# A nanobody against a PQQ repeat domain: sixteen positions of contact chemistryThe most distinctive feature of this site is a tryptophan in a strand, a broad aromatic surface flanked by a glutamate and a tyrosine, with arginines close by. It belongs to the pyrrolo-quinoline quinone repeat domain-containing protein of Reticulibacter mediterranei, of which the chain below may be one domain. The binder is a nanobody, a single antibody domain that reaches its target mainly through three variable loops, CDR1, CDR2 and CDR3, held on a framework. Everything reported here, structures and outcomes alike, is computed by a model judging the interface, and nothing has been measured.

Target sequence: MLLVEKHLYVAAGSVYALDKETGRQLWQRQIPLVTVLFTQEQIATSLFWKEGRLYVETDAQRLLRLDPQTGTILWEYAEAEAEISPAFSERGDVIYVLTRQQIGTSAYEVTALSAEKRRLLWQQRFVLPAQWDHMQAPTVQEELLLVPLGEVVMVLRTTDGHRLAT

Starting binder sequence: QVQLVESGGGLVQAGGSLRLSCAASGYTSSILAMGWFRQAPGKEREGVAAMSLLGGSTLYADSVKGRFTISRDKGKNTVYLQMDSLKPEDTATYYCAAEVSELLQLATIQWGQGTQVTVSS

In silico complex, binder last:
Amino acid sequence: MLLVEKHLYVAAGSVYALDKETGRQLWQRQIPLVTVLFTQEQIATSLFWKEGRLYVETDAQRLLRLDPQTGTILWEYAEAEAEISPAFSERGDVIYVLTRQQIGTSAYEVTALSAEKRRLLWQQRFVLPAQWDHMQAPTVQEELLLVPLGEVVMVLRTTDGHRLAT
Amino acid sequence: QVQLVESGGGLVQAGGSLRLSCAASGYTSSILAMGWFRQAPGKEREGVAAMSLLGGSTLYADSVKGRFTISRDKGKNTVYLQMDSLKPEDTATYYCAAEVSELLQLATIQWGQGTQVTVSS
Repeated sequence: MLLVEKHLYVAAGSVYALDKETGRQLWQRQIPLVTVLFTQEQIATSLFWKEGRLYVETDAQRLLRLDPQTGTILWEYAEAEAEISPAFSERGDVIYVLTRQQIGTSAYEVTALSAEKRRLLWQQRFVLPAQWDHMQAPTVQEELLLVPLGEVVMVLRTTDGHRLAT
Repeated sequence: QVQLVESGGGLVQAGGSLRLSCAASGYTSSILAMGWFRQAPGKEREGVAAMSLLGGSTLYADSVKGRFTISRDKGKNTVYLQMDSLKPEDTATYYCAAEVSELLQLATIQWGQGTQVTVSS
């Protein structure tokens, strides 16, 4: 649940926007499980608000950006055969996606995306020891991206993903 | 450009089984989901079964639940539809479909050419 300006945003299967003073529903956005194949819905699980940008994470390992005024889906991000977990720059104009591949030889990737330019900024790949295979949500602290891996935290520079510490 | 090739259709008696295959080729890293639709003559195309390639979630039309099973080969973009306890009402052209997404864009659908399934009484 997000309370921002005059809106209340709620994830309850769909994403809802309500007028925070009256509780009146402003819009509802159902998120298709297969956005063009079936009319089933994904469940919105997490909401993020970053300086006028509304992001939604779903139970189907997708990250979406919605227009906060209309609920229109502006774009989506997913990787086949993978679990994802996002972190956002302070303004939310850069998205850092931690990806764990479920199939293949790679353990982890971190991808930086420009939300407005809709482009990959950088990507770094890490083959990690099995005892660090414990994916948790990353966080951004100023110029650092903190990636928890169970008993250790991997630290990356936000500008290029260079590994500074473990 | 993703390309989809179906196989496995044919003629079968009621109560029988068939297994359809759909193989994807081309730029397959952009495939987020695959599924099956069907269309009988004079009817609208309807969804039959779909599978997310992101989390493995599956969906079935009510008319086929318990009789049809969608599955995939791990590491390949090949999806199967196992059709058991077939009925004459299942007679249709079956189409494979794939949800395809470019980076940070809306998804589009790619369709296969279709394969005929005929269930005789």

Residues are numbered sequentially along each chain as shown.

The tryptophan is the target's W75, with E76 and Y77 beside it. In the starting pose, the binder's CDR3 supplies L104, which packs against W75, Y77, L113 and R118; L103, which covers Y77, R119 and L120; and L106, which rests on I73. The binder's E99 forms a salt bridge with the target's R62 but also sits near E76, a like charge. CDR2 covers a neighboring loop region: L59 meets F38 and Q40, L54 meets R62 and A78, and the backbone of L53 hydrogen-bonds with that of E81. The framework residue R72 adds a salt bridge to E81. This design is the first baseline, and each candidate is compared with the best design so far.

## 1. I109->M

The first candidate carries one mutation, I109->M, near the end of the binder's CDR3. The I109->M variant binds the target about equally, probably.

Isoleucine packs on the target's V36, and methionine does the same. Both side chains are nonpolar and of similar bulk, which may be why the exchange matters so little. Elsewhere, the binder's L54 trades R62 for E81 and A82, and L59 loses Q40. The baseline is unchanged.

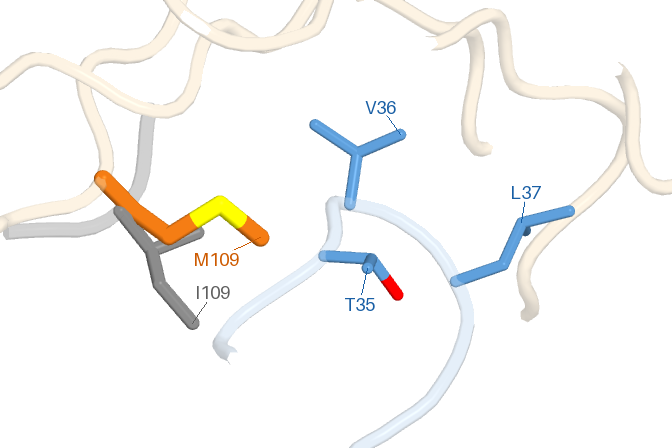
Close-up of I109->M near the target's T35, V36 and L37, with the old side chain in gray, the new one in orange and the target's residues in blue. Each close-up shows one of several predicted models, with close polar atoms joined by dashes; some don't hold up in repeat predictions, and the text doesn't count them.

## 2. L104->T with L106->A

This candidate makes two mutations in the binder's CDR3, L104->T and L106->A. Computationally, the binder carrying both binds unfavorably compared with the baseline.

In the baseline, L104 lies against W75, Y77, L113 and R118, while L106 packs on I73. For the variant, the model settles on no dependable placement, so its new contacts cannot be read. A reasonable inference is that threonine and alanine, both smaller than leucine, offer too little nonpolar surface here. The pair was changed together, so neither mutation can be blamed alone. The baseline keeps both leucines.

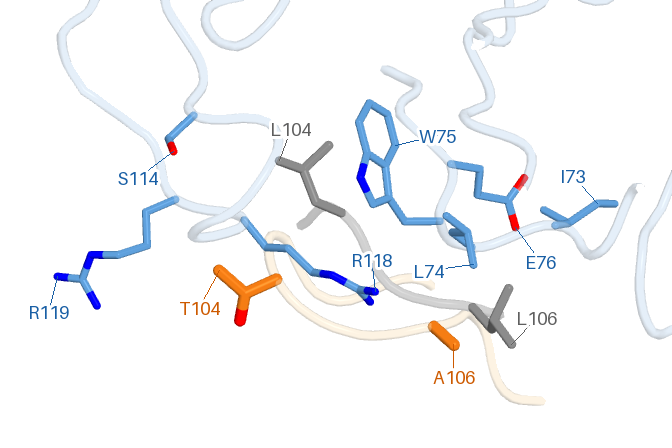
Close-up of L104->T and L106->A, with the variant laid onto the earlier design's pose, beside the target's I73, L74, W75, E76, S114, R118 and R119.

## 3. L104->F

Here position 104 of the binder's CDR3 changes alone, L104->F. For this binder against the target, the prediction is no change from the baseline.

Phenylalanine keeps the packing on W75, L113 and R118, gives up Y77, and picks up R119 along with a hydrogen bond from its own backbone to R118. The binder's L32 gains E79 and A80, while L54 loses R62 and L59 loses Q40. The likely reason for the even result is that phenylalanine, like leucine, is large and nonpolar, so it can still cover this patch. Leucine stays in the baseline.

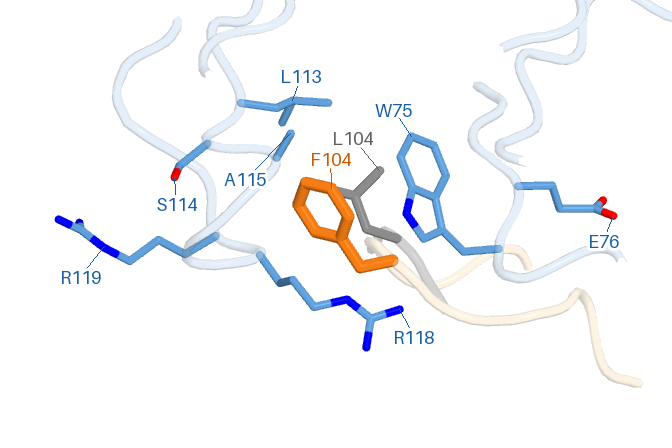
Close-up of L104->F among the target's W75, E76, L113, S114, A115, R118 and R119.

## 4. L59->K

The mutation is L59->K, in the binder's CDR2. If it is made, binding to the target is likely to be comparable.

L59 packs on the target's F38 and Q40; K59 still packs on F38 but no longer on Q40. Lysine's long hydrocarbon stem can plausibly replace leucine against an aromatic ring, while its positive charge finds no acidic partner among the contacts. The baseline retains L59.

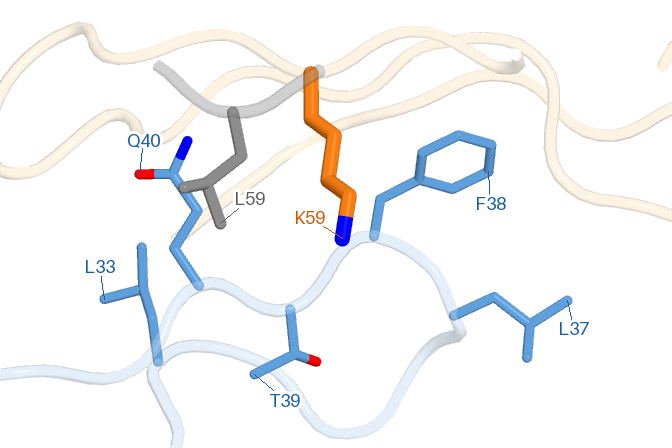
Close-up of L59->K facing the target's L33, L37, F38, T39 and Q40.

## 5. L32->R with L53->Y

Two mutations come together, L32->R in the binder's CDR1 and L53->Y in its CDR2. If the binder is given both, it will likely bind the target no differently.

L32 only grazes R62 and A78. R32 packs on both and forms a salt bridge with E76, yet it also brings a positive charge close to R62. At the other site, Y53 loses the backbone hydrogen bond that L53 shares with E81 and keeps only a slight touch. Nearby, L54 exchanges R62 for Q61. Attraction to E76 may be offset by repulsion from R62, though the paired changes leave this uncertain. Neither mutation is carried forward.

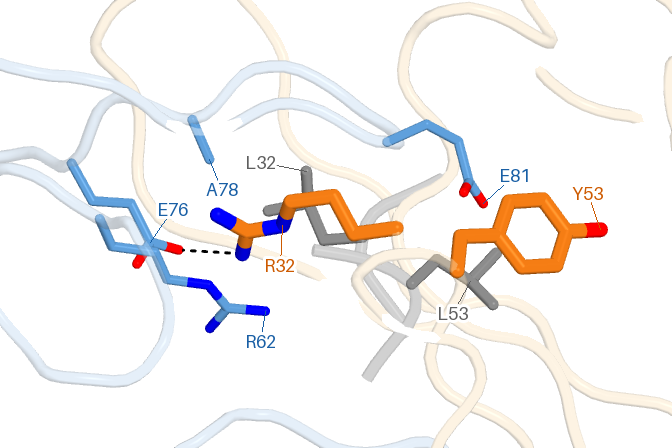
Close-up of L32->R and L53->Y near the target's R62, E76, A78 and E81.

## 6. L103->D

This candidate places an acid in the binder's CDR3 with L103->D. Due to this mutation, the interaction is predicted to be undermined.

L103 packs on the target's Y77, R119 and L120. With D103 the model finds no placement it can trust, so no replacement contacts can be described. The probable cost is the loss of nonpolar surface: aspartate is short and charged, a poor substitute for leucine against Y77 and L120, even with R119 nearby. The baseline keeps L103.

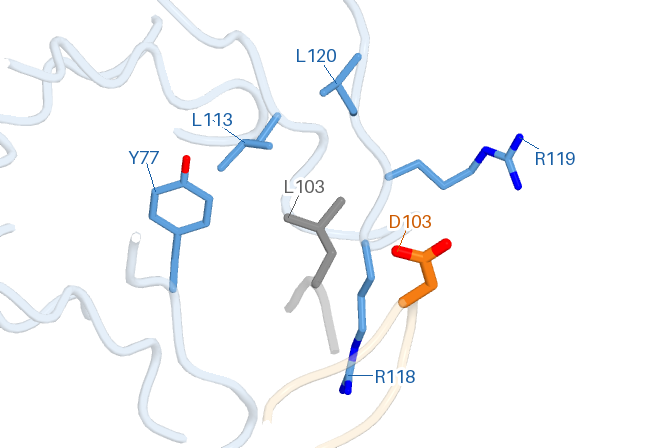
Close-up of L103->D, with the variant laid onto the earlier design's pose, beside the target's Y77, L113, R118, R119 and L120.

## 7. L53->I

The mutation is L53->I, in the binder's CDR2. The L53->I variant binds the target about equally, probably.

L53 contributes a backbone-to-backbone hydrogen bond with E81, whereas I53 has no lasting contact with the target. The framework's R72 also loses its salt bridge to E81, and L54 and L59 give up R62 and Q40. In exchange, the binder's S52 packs on E81, S57 hydrogen-bonds to it, and A97 reaches V36. These new contacts may compensate for those lost. The baseline stays with L53.

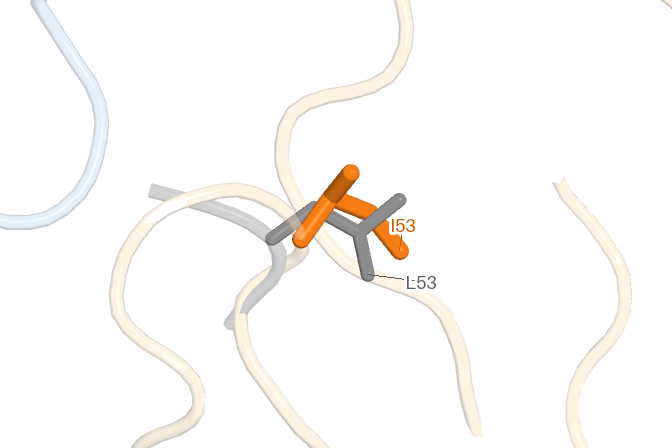
Close-up of L53->I, with the earlier binder laid onto the new pose and no target residue close enough to be drawn.

## 8. S29->M with S101->Y

This candidate combines S29->M in the binder's CDR1 with S101->Y in its CDR3. Computationally, the binder carrying the pair binds comparably to the baseline.

S29 brushes the target's A80, and M29 has no steady contact. S101 only brushes E76, but Y101 packs on it and its side chain hydrogen-bonds to the E76 backbone. The binder's E99 also no longer sits close to E76 as a like charge. These look like gains, so the contacts do not explain why the prediction stays level. Both serines remain in the baseline.

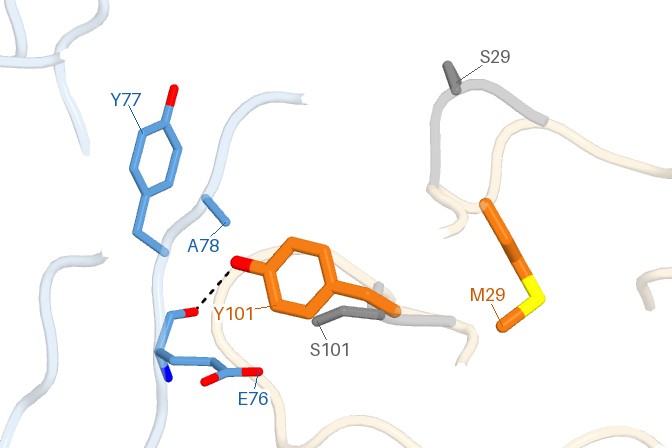
Close-up of S29->M and S101->Y near the target's E76, Y77 and A78.

## 9. E102->D with Q105->G

Two more CDR3 positions of the binder change at once, E102->D and Q105->G. For this binder against the target, the prediction is a regression from the baseline.

E102 has no steady contact with the target, and Q105 merely skims W75 and E76. Neither replacement can be placed with confidence, so direct contacts offer little explanation. One possibility is that glycine, which has no side chain, makes the loop more flexible and less able to hold its neighbors in place. The two effects cannot be separated. The baseline keeps E102 and Q105.

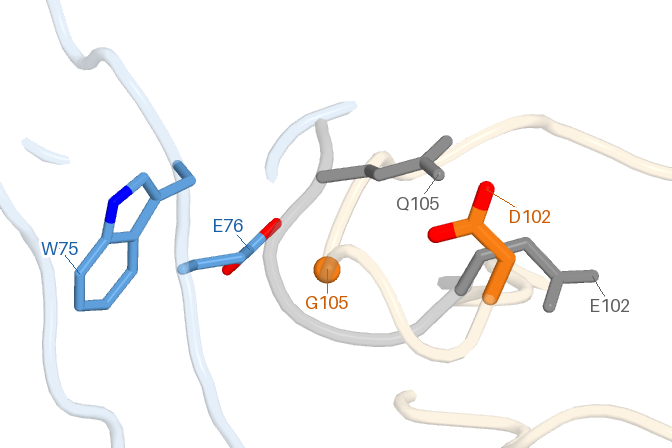
Close-up of E102->D and Q105->G, with the variant laid onto the earlier design's pose, beside the target's W75 and E76.

## 10. L59->M

Position 59 in the binder's CDR2 changes again, this time by L59->M. If this mutation is made, binding to the target is likely to be better.

L59 packs on the target's F38 and Q40, and M59 packs on the same two residues. The contacts therefore do not account for the improvement. Methionine is unbranched and uncharged, so it may simply adapt to this surface more easily. M59 is carried forward, and the design containing it becomes the baseline.

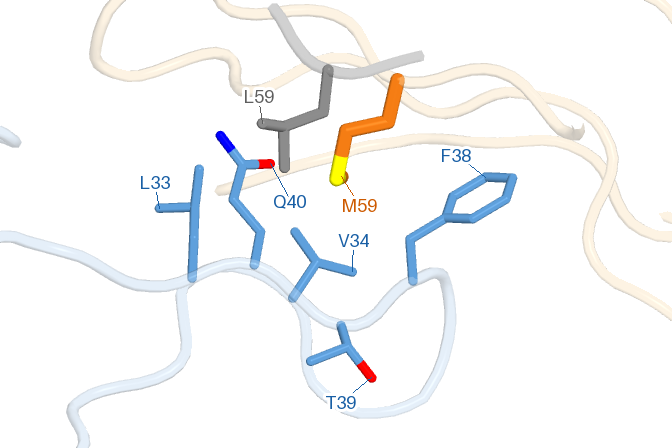
Close-up of L59->M facing the target's L33, V34, F38, T39 and Q40.

## 11. G35->E

On the baseline with M59, this candidate adds G35->E in the binder's CDR1. If the binder is given this mutation, it will likely bind the target no differently.

The binder's G35 has no steady contact, while E35 packs on the target's T35. The backbone hydrogen bond between the binder's L53 and E81 also appears. The added reach may bring little because glutamate's charge finds no basic partner among the contacts. The mutation is not kept, and the baseline still has G35.

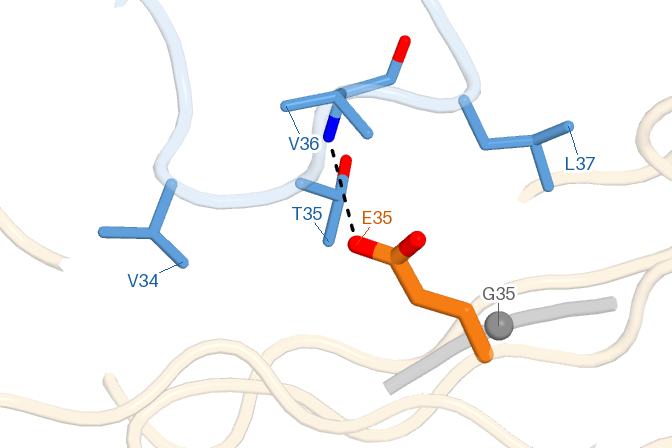
Close-up of G35->E near the target's V34, T35, V36 and L37.

## 12. A107->R

The mutation is A107->R, in the binder's CDR3. Due to A107->R, the interaction is predicted to be strongly reinforced, a large gain over the baseline.

A107 touches the target through a hydrogen bond from its backbone to E76. R107 instead packs on E76 and forms a salt bridge with it, although it also lies near the like-charged R62. Around it, M59 gains L33 and V34, and L53 pairs with the E81 backbone. The binder loses F37's packing on V36 and L104's backbone hydrogen bond with E76, while E99 no longer crowds E76. The most likely source of the gain is the attraction between opposite charges at R107 and E76. The new baseline carries M59 and R107.

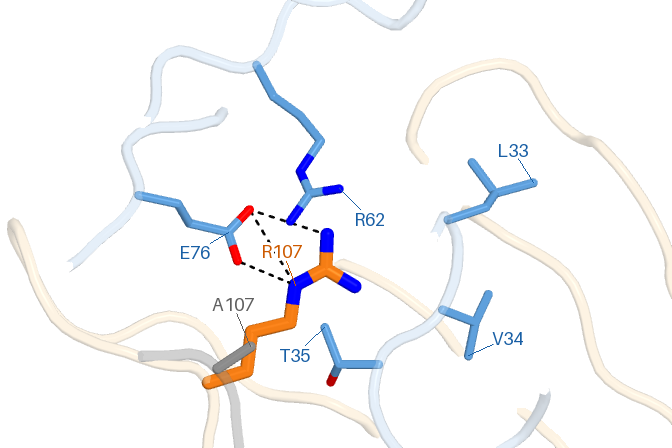
Close-up of A107->R near the target's L33, V34, T35, R62 and E76.

## 13. S52->R with R107->G

This candidate pairs S52->R in the binder's CDR2 with R107->G in its CDR3. The variant with both mutations binds the target worse, probably.

S52 packs on the target's L33, and R52 does too. At 107, glycine leaves only a backbone hydrogen bond to E76, without the salt bridge or the packing. The whole pose also shifts: L54 swaps R62 for Q61 and E81, and L53 gives up its backbone hydrogen bond with E81 but packs on that residue. Loss of the charge pairing with E76 is a plausible cause, but S52->R may contribute. The baseline keeps S52 and R107.

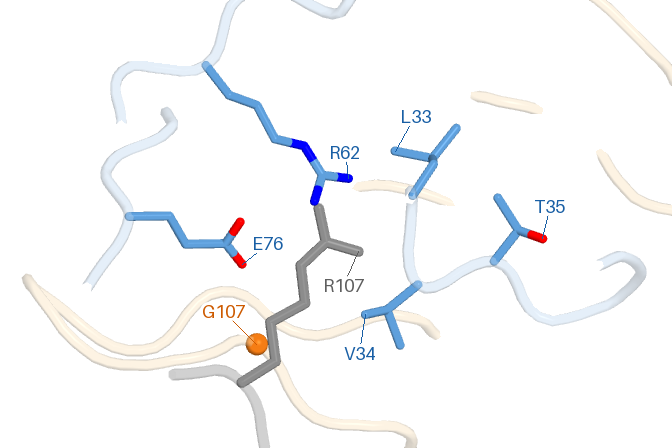
Close-up of R107->G near the target's L33, V34, T35, R62 and E76.

## 14. S30->N with G35->E

Two CDR1 mutations of the binder are made together, S30->N and G35->E. Computationally, the binder carrying them binds favorably compared with the baseline.

Neither S30 nor N30 has a steady contact with the target. The binder's G35 brushes L37, and E35 only brushes V34, T35 and V36. F37 regains V36, and the backbone of L54 hydrogen-bonds to Q61, but E99 loses its contacts with V36 and L37. This mixed exchange does not clearly explain the gain. G35->E was level when tried alone, but on a baseline without R107, so the credit cannot be assigned to either mutation. Both are carried forward, and the baseline now holds N30, E35, M59 and R107.

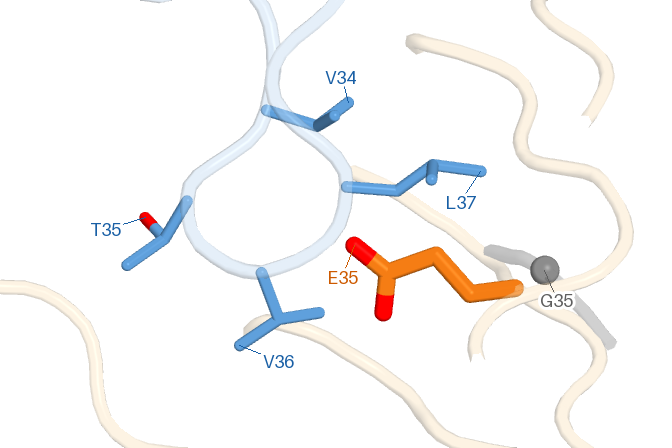
Close-up of G35->E near the target's V34, T35, V36 and L37.

## 15. T58->A with L103->V

This candidate joins T58->A in the binder's CDR2 to L103->V in its CDR3. For this binder against the target, the prediction is a regression from the baseline.

T58 barely meets Q40, and A58 has no steady contact. L103 packs on Y77, R119 and L120, whereas V103 keeps only R119. L104 also loses its backbone hydrogen bond to R118, despite new contacts from L53 to A80 and from R107 to the backbone of L33. Valine is shorter than leucine and probably covers too little of the nonpolar patch, though T58->A may share the blame. The baseline keeps T58 and L103.

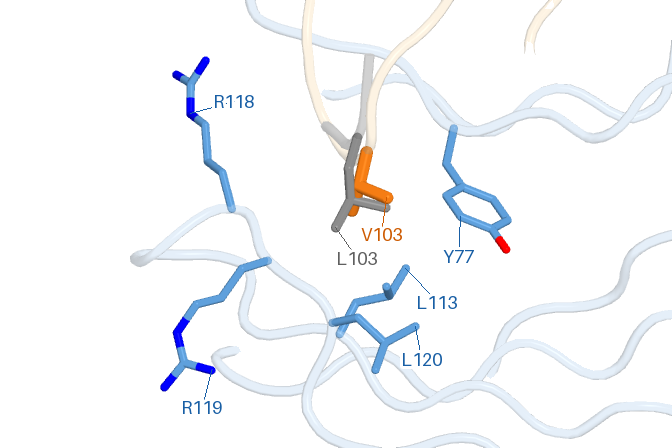
Close-up of L103->V near the target's Y77, L113, R118, R119 and L120.

## 16. L106->I

The mutation is L106->I, in the binder's CDR3. If it is made, binding to the target is likely to be poorer.

L106 packs on the target's I73 and L74. I106 makes only light contact with them and with W75, and the backbone of L54 loses its hydrogen bond to Q61. Leucine and isoleucine are equally greasy and equal in size, so the difference probably lies in where the side chain branches. L106 stays, and the baseline does not change.

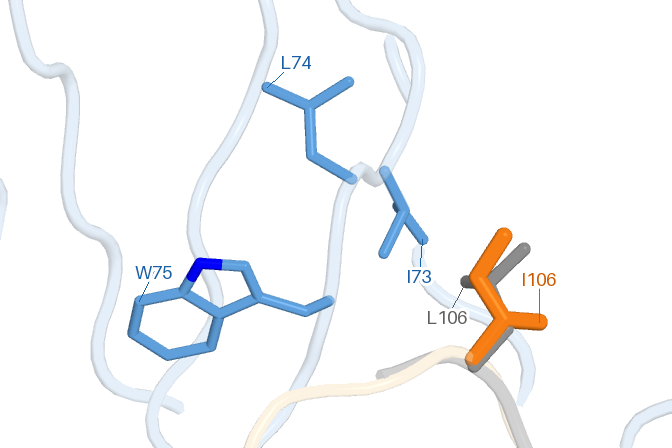
Close-up of L106->I near the target's I73, L74 and W75.

## The final design

The best design overall is the one reached with S30->N and G35->E, which also carries L59->M and A107->R. It is predicted to bind far better than the starting binder, and its modelled interface is confident, with sixteen binder positions in contact with the target.

Final binder sequence: QVQLVESGGGLVQAGGSLRLSCAASGYTSNILAMEWFRQAPGKEREGVAAMSLLGGSTMYADSVKGRFTISRDKGKNTVYLQMDSLKPEDTATYYCAAEVSELLQLRTIQWGQGTQVTVSS

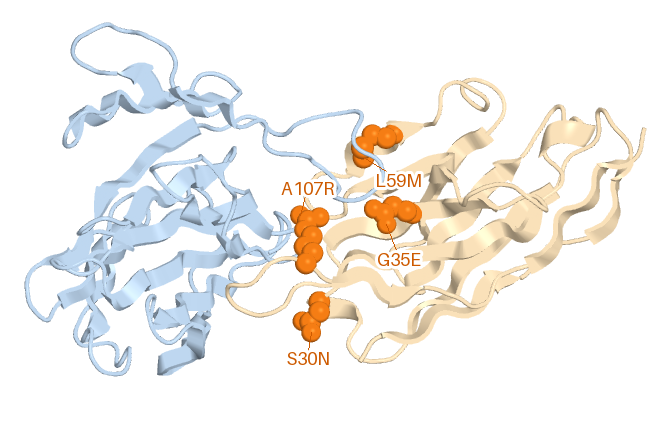
The whole final complex, with the target in pale blue, the binder in pale orange and the side chains that differ from the start shown as orange spheres.

## What this target wants from a binder

The predictions favor a nonpolar CDR3 over the strand surface around W75. At 103, leucine covers Y77, R119 and L120; aspartate alone is worse, and valine is worse in company with T58->A. At 104, a large nonpolar side chain seems to be needed: leucine and phenylalanine perform alike, while threonine fails alongside L106->A. At 106, leucine is favored over isoleucine, so shape matters there as well as greasiness.

E76 calls for a positive charge, and arginine at 107 is the clearest single gain. Its removal coincides with a loss, though S52->R came with it. Position matters too, since arginine at 32 also reaches E76 but, paired with L53->Y, brings no advantage.

At 59, methionine is favored over leucine, and lysine merely equals leucine. Position 109 accepts isoleucine or methionine against V36. Position 53 tolerates isoleucine, and tyrosine when paired with L32->R, perhaps because its main contribution comes from the backbone. N30 and E35 help as a pair on the baseline with R107, for reasons the contacts leave open.

What the predictions advise against is shrinking or charging the leucines that cover the strands, and giving up the arginine opposite E76. Glycine at 105 is also best avoided, with the reservation that it was tried only together with E102->D.